# Recognizing a Streptomyces peptidase C39-like domain with a nanobody

A glutamate projects from a helix of the target, a peptidase C39-like domain-containing protein from Streptomyces. Other acidic residues, a leucine and a glycine share that helix, and a histidine and an arginine lie nearby. The binder is a nanobody, a single antibody domain with three variable loops (CDR1 to CDR3) on a conserved framework. Nothing here has been measured: all structures and effects on binding are model predictions.

Target sequence: MIRGMVYAPFAEYARAEHGVDAEVHRDLTVGEIVELLDGGRQVIASVHYEIRRPHRPAPGRGGHLVLLTRRTAEGLLHFHNPSGIDADTRTAELPTDRFEPFFAGRGVSLP

Starting nanobody: DVQLQASGGGSVQAGGSLRLSCVASQNISSFNFMGWYRQVPGSQRERVALIGNRREILAGSVEGRFTISRDNAKNSIYLQMNNLKPEDSAVYYCRAFQGRFYWGQGTQVTVSS

Computed backbone of the complex, before any changes:
């Protein structure tokens, strides 16, 4: 059985217990991630663990979570990856076309 | 469900102006953001402008010519388009995010040289 984060109970808990406007997205494109970030939200995104080595072919999508926080002035996706190999890879900036092959198309947006 | 109704399109000579309106079926003061997209036949929709609670973003190709604004009392956003160029010809769509993403119907803008 694949074990991933359960988004709906998390979003309900965040709303009920802490007043956080968390929204679950089950069919999310990278273009929509860009809209959410530019609109002032952050996104917890399901990506493949090997995104820590983003220049290698993606072995798959999903199974690991990263926090997308903003777009850079150059249009790169800025995100925190707690499973980064070192301090430099725990914060990463990738073009959308390098992020997309690792992305599962689901996540949670936060204010 | 949120319904978005865009209007204000039409034909105009280059150098002219148009104002697009988008009316939402619900109170937009609670929306995270809204925006305008445009599409030329055979291409994907591209963002023209976005307006949220803290920021406004315009595409580089329209910066200085277009302005996005919001009127919460009328549940509307507007796109003021000045100094229009033939390359601005497209179908313009209103978009919103409140819990999920919504699209409005398109309104045609045609700029003749």
């Amino acid at each position: 059985m694949i074990r991933g984060m359960v988004y709906a109970p998390f979003a309900e808990y965040a709303r009920a217990e802490h007043g956080v406007d968390a929204e679950v997205h089950r069919d999310l494109t990278v273009g929509e991630i860009v809209e959410l970030l530019d609109g002032g939200r952050q996104v917890i995104a399901s990506v493949h663990y090997e995104i820590r080595r983003p220049h290698r072919p993606a072995p798959g999508r999903g199974g690991h979570l990263v926090l997308l926080t903003r777009r850079t002035a150059e249009g790169l996706l800025h995100f925190h990856n707690p499973s980064g190999i070192d301090a430099d890879t725990r914060t990463a900036e990738l073009p959308t076309d390098r992020f997309e092959p690792f992305f599962a198309g689901r996540g949670v947006s936060l204010p | 469900d949120v319904q978005l109704q865009a209007s204000g399109g039409g034909s105009v000579q280059a150098g002219g102006s148009l104002r697009l309106s988008c009316v939402a079926s619900q109170n937009i003061s609670s929306f995270n953001f809204m925006g305008w997209y445009r599409q030329v036949p055979g291409s994907q929709r591209e963002r023209v402008a976005l307006i949220g609670n803290r920021r406004e973003i315009l595409a580089g190709s329209v910066e200085g010519r277009f302005t996005i604004s919001r009127d919460n009392a009328k549940n509307s956003i507007y796109l003021q388009m000045n100094n229009l160029k033939p390359e601005d010809s497209a179908v313009y769509y209103c978009r919103a995010f409140q819990g999920r993403f919504y699209w409005g119907q398109g309104t045609q803008v045609t700029v003749s040289s």

Residues are numbered sequentially along each chain, without an antibody numbering scheme, and every substitution is in the binder.

In the starting complex, the target's Glu35 accepts a hydrogen bond from the binder's Tyr37 and, along with target Glu32, forms a salt bridge with binder Arg95. The binder's Phe33, Phe97 and Phe101 gather around the target's Leu36. Further along the helix, target Asp38 pairs with binder Arg47 and lies against binder Leu50 and Ile57.

## 1. N32M + F97W

If we introduce N32M + F97W into the starting design, we see much weaker predicted binding. The binder's Asn32, in CDR1, originally rests against the target's Arg41, while Phe97, in CDR3, lies against target His25, Leu36 and Arg41. The variant has no reliable docked position, so its contacts cannot be described.

Methionine removes a polar amide from beside a charged group, and tryptophan needs more room than phenylalanine. Either could disturb the surface around the target's Arg41, and the paired change cannot tell us which. The starting design stays.

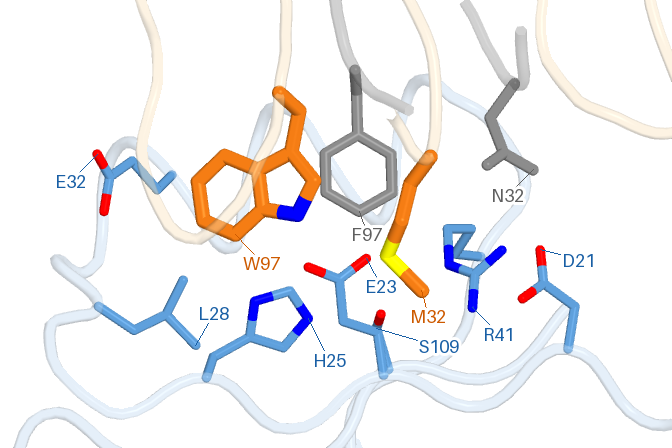
N32M + F97W near target His25 and Arg41, with old side chains in gray, new ones in orange and target residues in blue. Throughout, dashed lines are the polar contacts of just the one model drawn; some don't hold up in repeat predictions, and the text doesn't count them.

## 2. G52A

G52A probably yields a better binder. Gly52, in the binder's CDR2, has no persistent contact with the target, whereas alanine sets its methyl group against the target's Gly39.

A glycine in a helix leaves the backbone exposed, so a small group can approach closely. The added packing may help, as may alanine's lower backbone flexibility, although so modest a contact is thin evidence for a cause. G52A is carried forward.

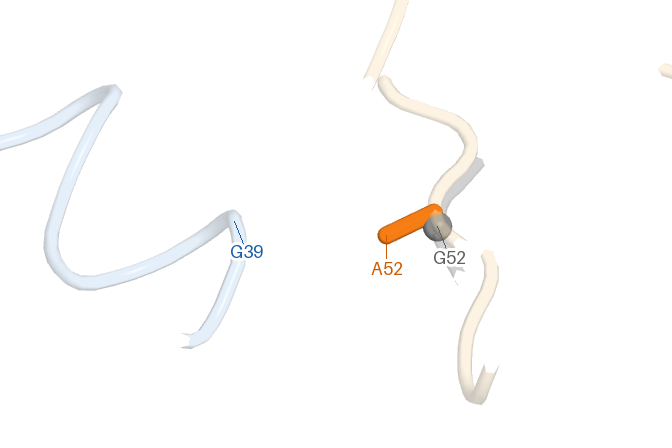
G52A beside target Gly39.

## 3. F101V

Grafting F101V onto the best design so far greatly loosens its predicted grip. Phe101, in the binder's CDR3, covers the target's Glu32, Glu35 and Leu36, which cluster on one face of the helix. With valine, the model no longer settles on a binding arrangement.

A phenyl ring can lie across both a leucine and the hydrocarbon stems of glutamates. Valine is also hydrophobic, but it is short and branched, which suggests that shape matters here as well as nonpolar character. Phe101 is retained.

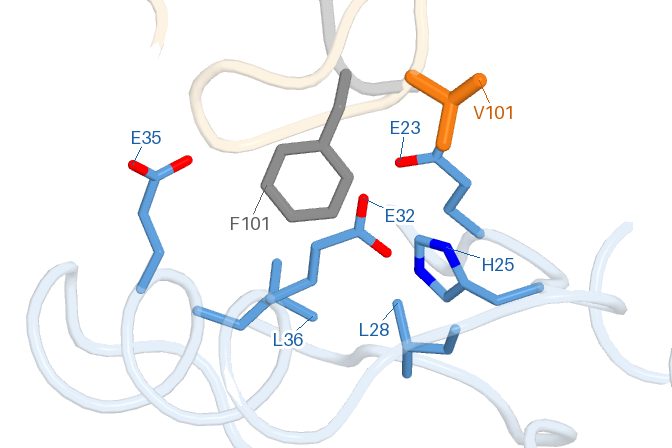
F101V with target Glu32, Glu35 and Leu36.

## 4. A52T

Relative to the best design so far, A52T gives a binder of about equal predicted strength. Threonine at this CDR2 position touches the target's Gly39 just as alanine does. There appears to be room for its extra methyl and hydroxyl groups, but they find no new partner. Ala52 stays.

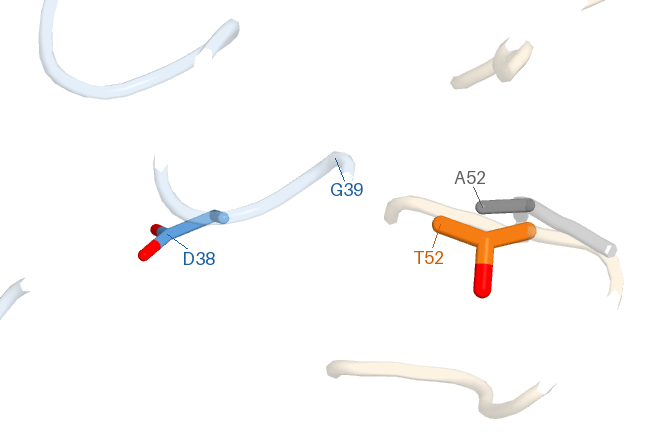
A52T near target Asp38 and Gly39.

## 5. F33L + L50G

With F33L + L50G, we expect far looser binding. The binder's Phe33, in CDR1, spans the target's Glu35, Leu36 and Gly39, and Leu50, in CDR2, covers target Asp38 and Gly39. The variant cannot be placed on the target with confidence.

Both substitutions remove material from around the target's Gly39, which has no side chain to fill the space. A loss of close packing is plausible, though its division between the two positions is unknown. Neither is kept.

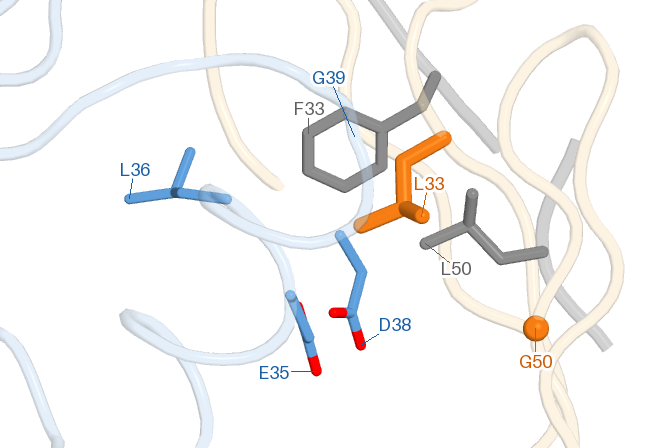
F33L + L50G with target Glu35, Leu36, Asp38 and Gly39.

## 6. F97Y

The substitution F97Y is predicted to improve binding. In the best design so far, the binder's Phe97 lies against the target's Glu23, His25, Leu36 and Arg41. Tyrosine gives up the Glu23 contact, preserves the rest and forms hydrogen bonds with target His25 and Ser109, both on strands.

This part of the site offers a nonpolar surface with polar groups at its rim. Tyrosine seems to suit both, since its ring continues the packing and its hydroxyl can donate and accept hydrogen bonds. F97Y joins G52A in the best design so far.

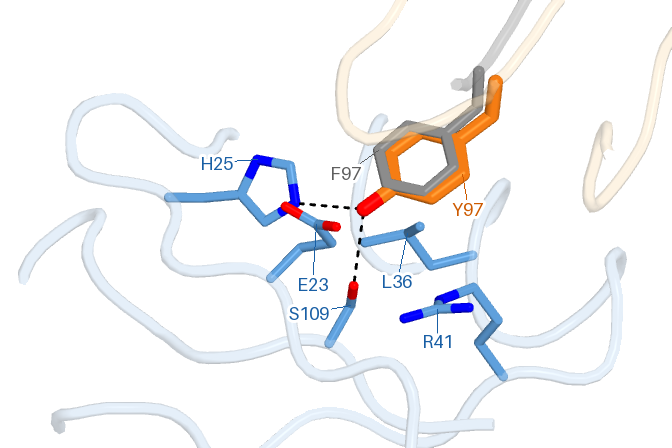
F97Y with target His25, Leu36, Arg41 and Ser109.

## 7. F33M + F101K

Adding F33M + F101K sharply weakens the modelled hold on the target. Beforehand, the binder's Phe33 and Phe101 both contact target Glu35 and Leu36, with Phe33 extending to Gly39 and Phe101 to His25 and Glu32. Afterwards, no dependable complex emerges.

Lysine might seem a natural partner for the glutamates, but it also brings a charge toward the target's Leu36. Both new side chains are flexible and lack a flat face. The loss of the rings may be responsible, though the two effects cannot be separated. Both phenylalanines remain.

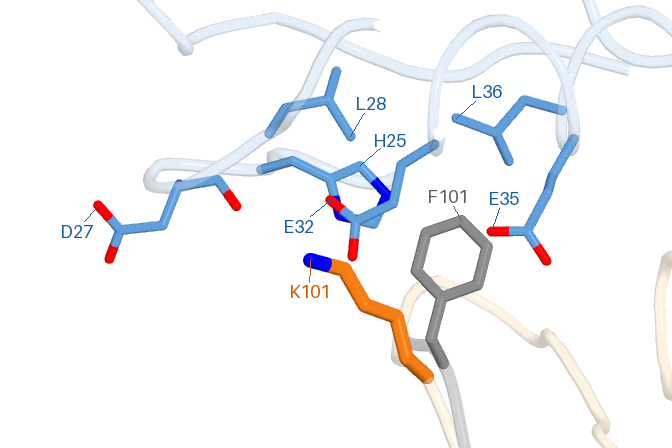
F101K near target Glu32, Glu35 and Leu36, with the variant laid onto the earlier design's pose.

## 8. I28V

Compared with the best design so far, I28V leaves predicted affinity about the same. Neither isoleucine nor valine at this CDR1 position makes lasting contact with the target, so trimming one carbon costs the interface nothing evident. Elsewhere, the binder's Arg95 gains some packing against target Glu35, without a clear benefit. Ile28 stays.

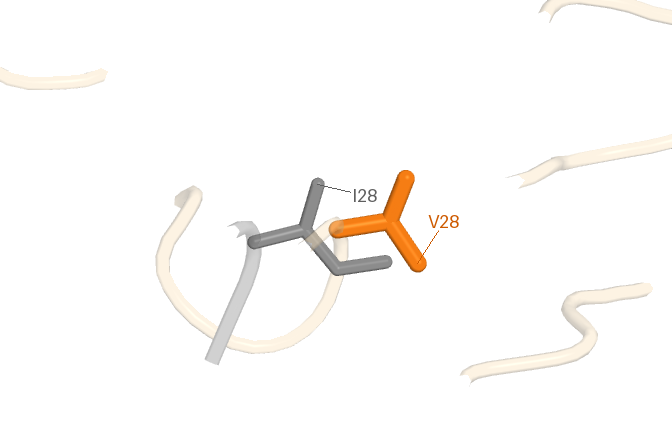
I28V, with no target residue close enough to be drawn.

## 9. F101W

When F101W is introduced, predicted binding falls steeply. The binder's Phe101 sits against the target's His25, Glu32, Glu35 and Leu36, and with tryptophan the binding arrangement becomes uncertain.

Tryptophan preserves aromatic character but adds a fused ring. Since the smaller valine also fares badly, the likeliest reading is a space closely matched to the size and shape of a phenyl group. Phe101 is kept.

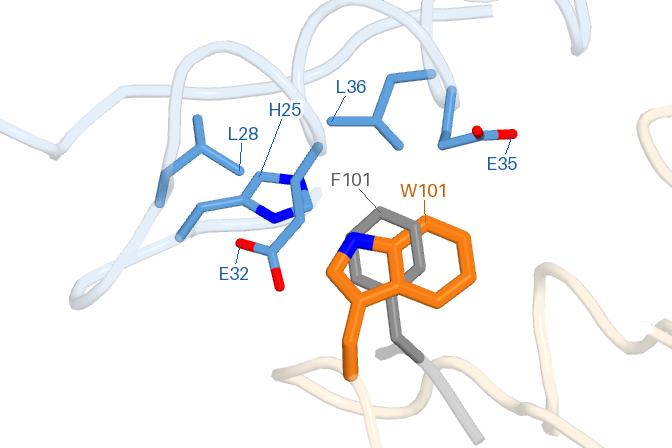
F101W with target His25, Glu32, Glu35 and Leu36.

## 10. N53R

N53R is probably a neutral change for binding. Neither the original asparagine nor the arginine at this CDR2 position engages the target steadily. Although the site is rich in acidic residues, an added positive charge with no partner in reach appears to offer little. The substitution is not adopted in this trial.

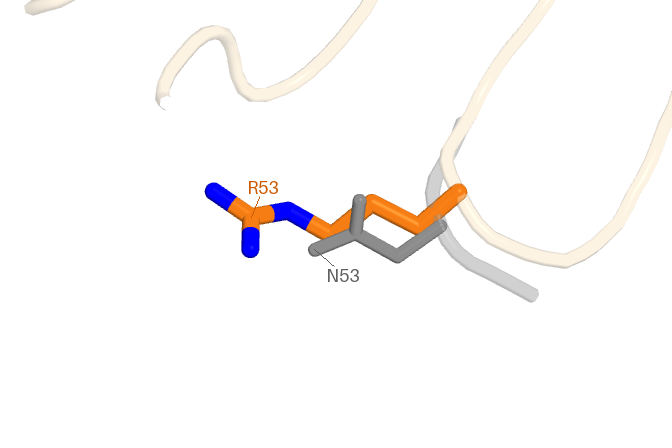
N53R, with no target residue near enough to be shown.

## 11. L58Y

Placing L58Y on the best design so far leaves its computed grip essentially unchanged. The binder's neighboring Ile57 touches target Asp38, but position 58 of CDR2 holds no regular contact as either leucine or tyrosine. As with I28V, binder Arg95 picks up packing against target Glu35 to no apparent effect. Leu58 stays.

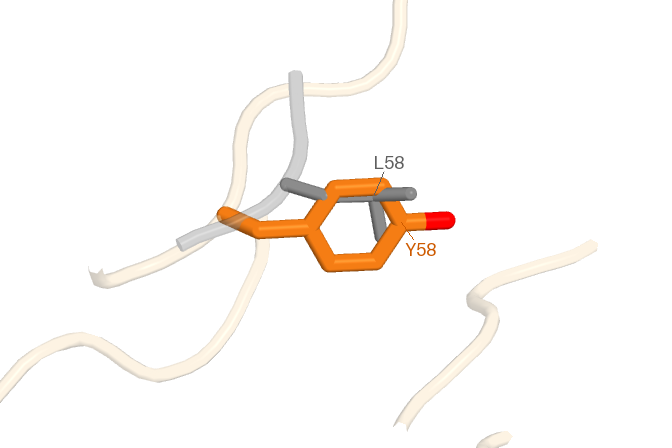
L58Y, with no target residue within drawing range.

## 12. F33I + R95N

Relative to the best design so far, F33I + R95N makes a far poorer binder in the model. The binder's Phe33 had covered target Glu35, Leu36 and Gly39, while Arg95, in CDR3, formed salt bridges with target Glu32 and Glu35. The variant finds no convincing position on the target.

Isoleucine lacks the ring's broad face, and asparagine has neither the charge nor the reach of arginine. Either loss could account for the result, and both substitutions are set aside.

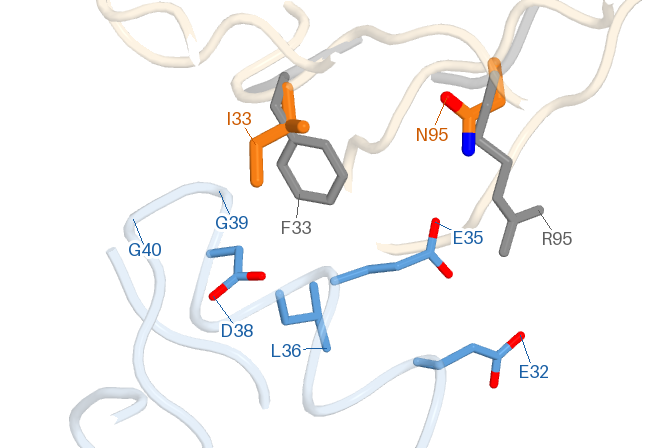
F33I + R95N near target Glu32, Glu35, Leu36 and Gly39, with the variant superposed on the earlier design's pose.

## 13. N32D + N53R

If we introduce N32D + N53R, we see tighter predicted binding. Aspartate at binder position 32 keeps the asparagine's packing against target Arg41 and adds a salt bridge to it. It also comes close to the like charge of target Asp21. Position 53 still makes no steady contact.

Because N53R alone is neutral on the same background, the gain most likely comes from N32D. Aspartate is nearly the same shape as asparagine, so it can add a charge pair with little disturbance, and that attraction appears to outweigh any repulsion. Both substitutions are carried forward.

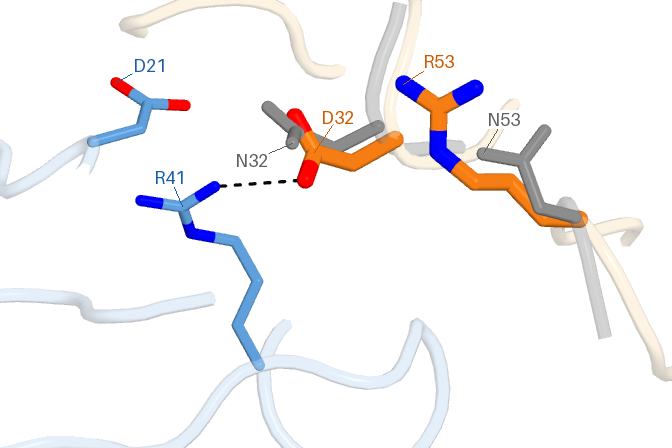
N32D + N53R with target Asp21 and Arg41.

## 14. R95L

R95L is expected to give a much worse binder. The salt bridges from the binder's Arg95 to target Glu32 and Glu35 disappear, and leucine establishes no stable contact in their place. Binder Arg47 gains a salt bridge with target Glu35, but this evidently does not compensate.

Here position 95 changes alone, so the loss can be assigned to it. The glutamates, about one helical turn apart, seem to need a long, positively charged side chain that reaches both. Arg95 is retained.

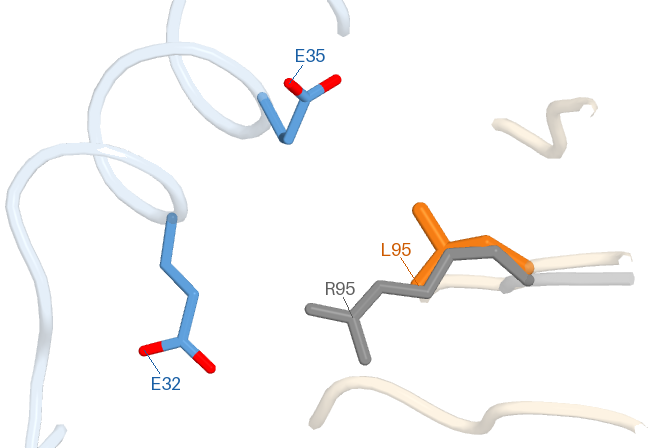
R95L with target Glu32 and Glu35.

## 15. A52G

Applying A52G to the best design so far leaves its predicted hold about the same. The return to glycine removes the binder's contact from this position to target Gly39.

The opposite change was favorable in trial 2, and the contacts do not explain the difference. The hydrogen bonds and salt bridge acquired since then may make the methyl group less important. Ala52 stays, though its advantage is uncertain.

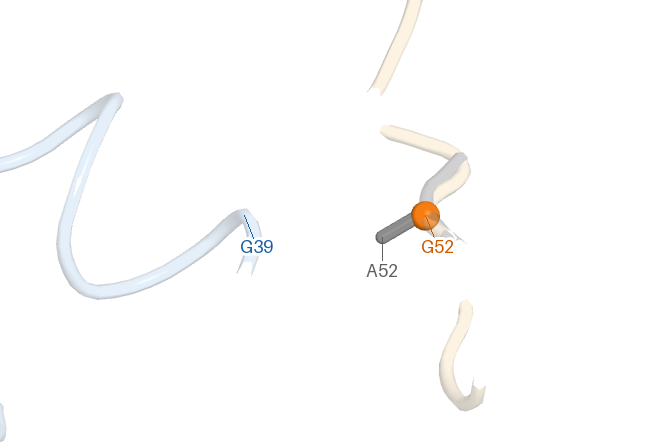
A52G beside target Gly39.

## 16. R55K

Against the best design so far, R55K gives a roughly equivalent binder by prediction. Arg55, in the binder's CDR2, now donates a hydrogen bond to the backbone of target Asp38. Lysine preserves that bond and also leans against the same residue.

Backbone carbonyls near the end of a helix are often free to accept hydrogen bonds, and either long, basic side chain appears able to serve. Arg55 is kept.

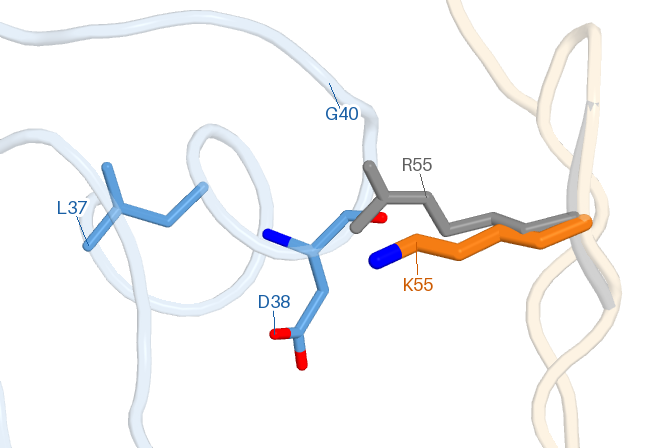
R55K near target Leu37, Asp38 and Gly40.

## 17. Y97N

With Y97N, we expect looser binding. The binder's Tyr97 hydrogen-bonds to target His25 and Ser109 and rests against His25, Leu36 and Arg41, whereas asparagine only grazes Leu36 and Arg41. Elsewhere, binder Arg100 gains contact with target Glu23, but binder Arg47 loses its packing on target Asp38 and binder Arg55 loses its backbone hydrogen bond.

Polarity alone seems insufficient, since the ring both packs and carries the hydroxyl out to its partners. The more distant losses suggest that the binder also shifts slightly. Tyr97 stays.

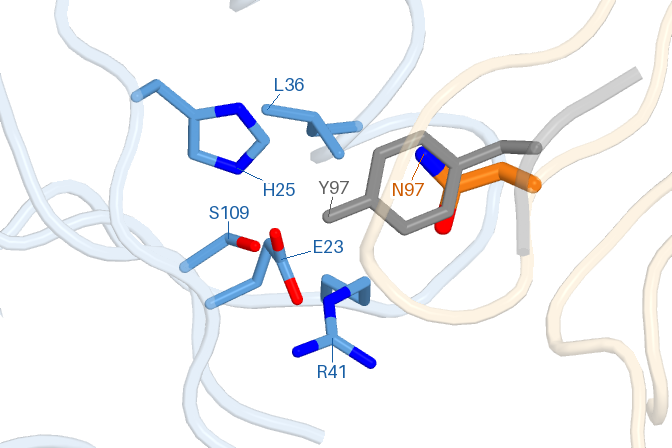
Y97N with target His25, Leu36, Arg41 and Ser109.

## The resulting design

The best design overall is the one from trial 13, carrying N32D + G52A + N53R + F97Y. It is predicted to bind far better than the starting nanobody, and its interface is modelled with confidence.

Final nanobody: DVQLQASGGGSVQAGGSLRLSCVASQNISSFDFMGWYRQVPGSQRERVALIARRREILAGSVEGRFTISRDNAKNSIYLQMNNLKPEDSAVYYCRAYQGRFYWGQGTQVTVSS

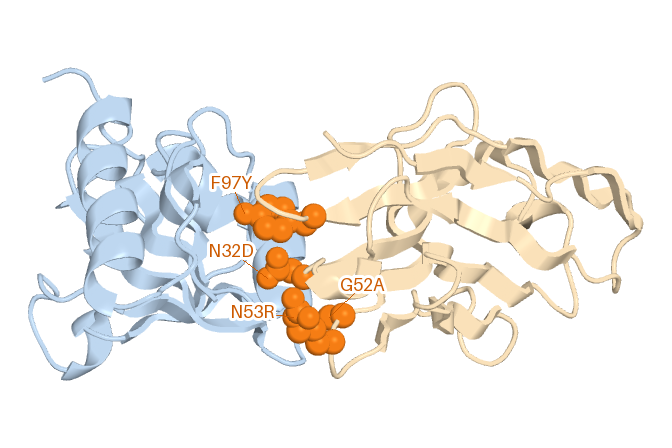
The whole final complex, with the target in pale blue, the binder in pale orange and side chains that differ from the start as orange spheres.

## What this target asks of a binder

The predictions favor charges placed directly against their partners. Arginine at binder position 95 serves the target's Glu32 and Glu35, and aspartate at 32 appears to suit the target's Arg41. They also favor well-fitted rings around target Leu36: phenylalanine at binder position 101, and tyrosine at 97, where the hydroxyl reaches target His25 and Ser109. Binder Phe33 is prudent to keep, since every variant lacking it fares much worse, although it is never changed alone.

The binder's Tyr37, Arg47, Leu50 and Ile57 complete the modelled contact with the helix, but none is tested individually. Position 55 accepts arginine or lysine for its bond to the target's backbone. Position 52 tolerates glycine, alanine or threonine, with some evidence for alanine. The single substitutions at 28, 53 and 58, which make no steady contact, change little.

The predictions argue against removing the positive charge at binder position 95, shrinking or enlarging the ring at 101, and replacing the ring at 97 with a short polar side chain.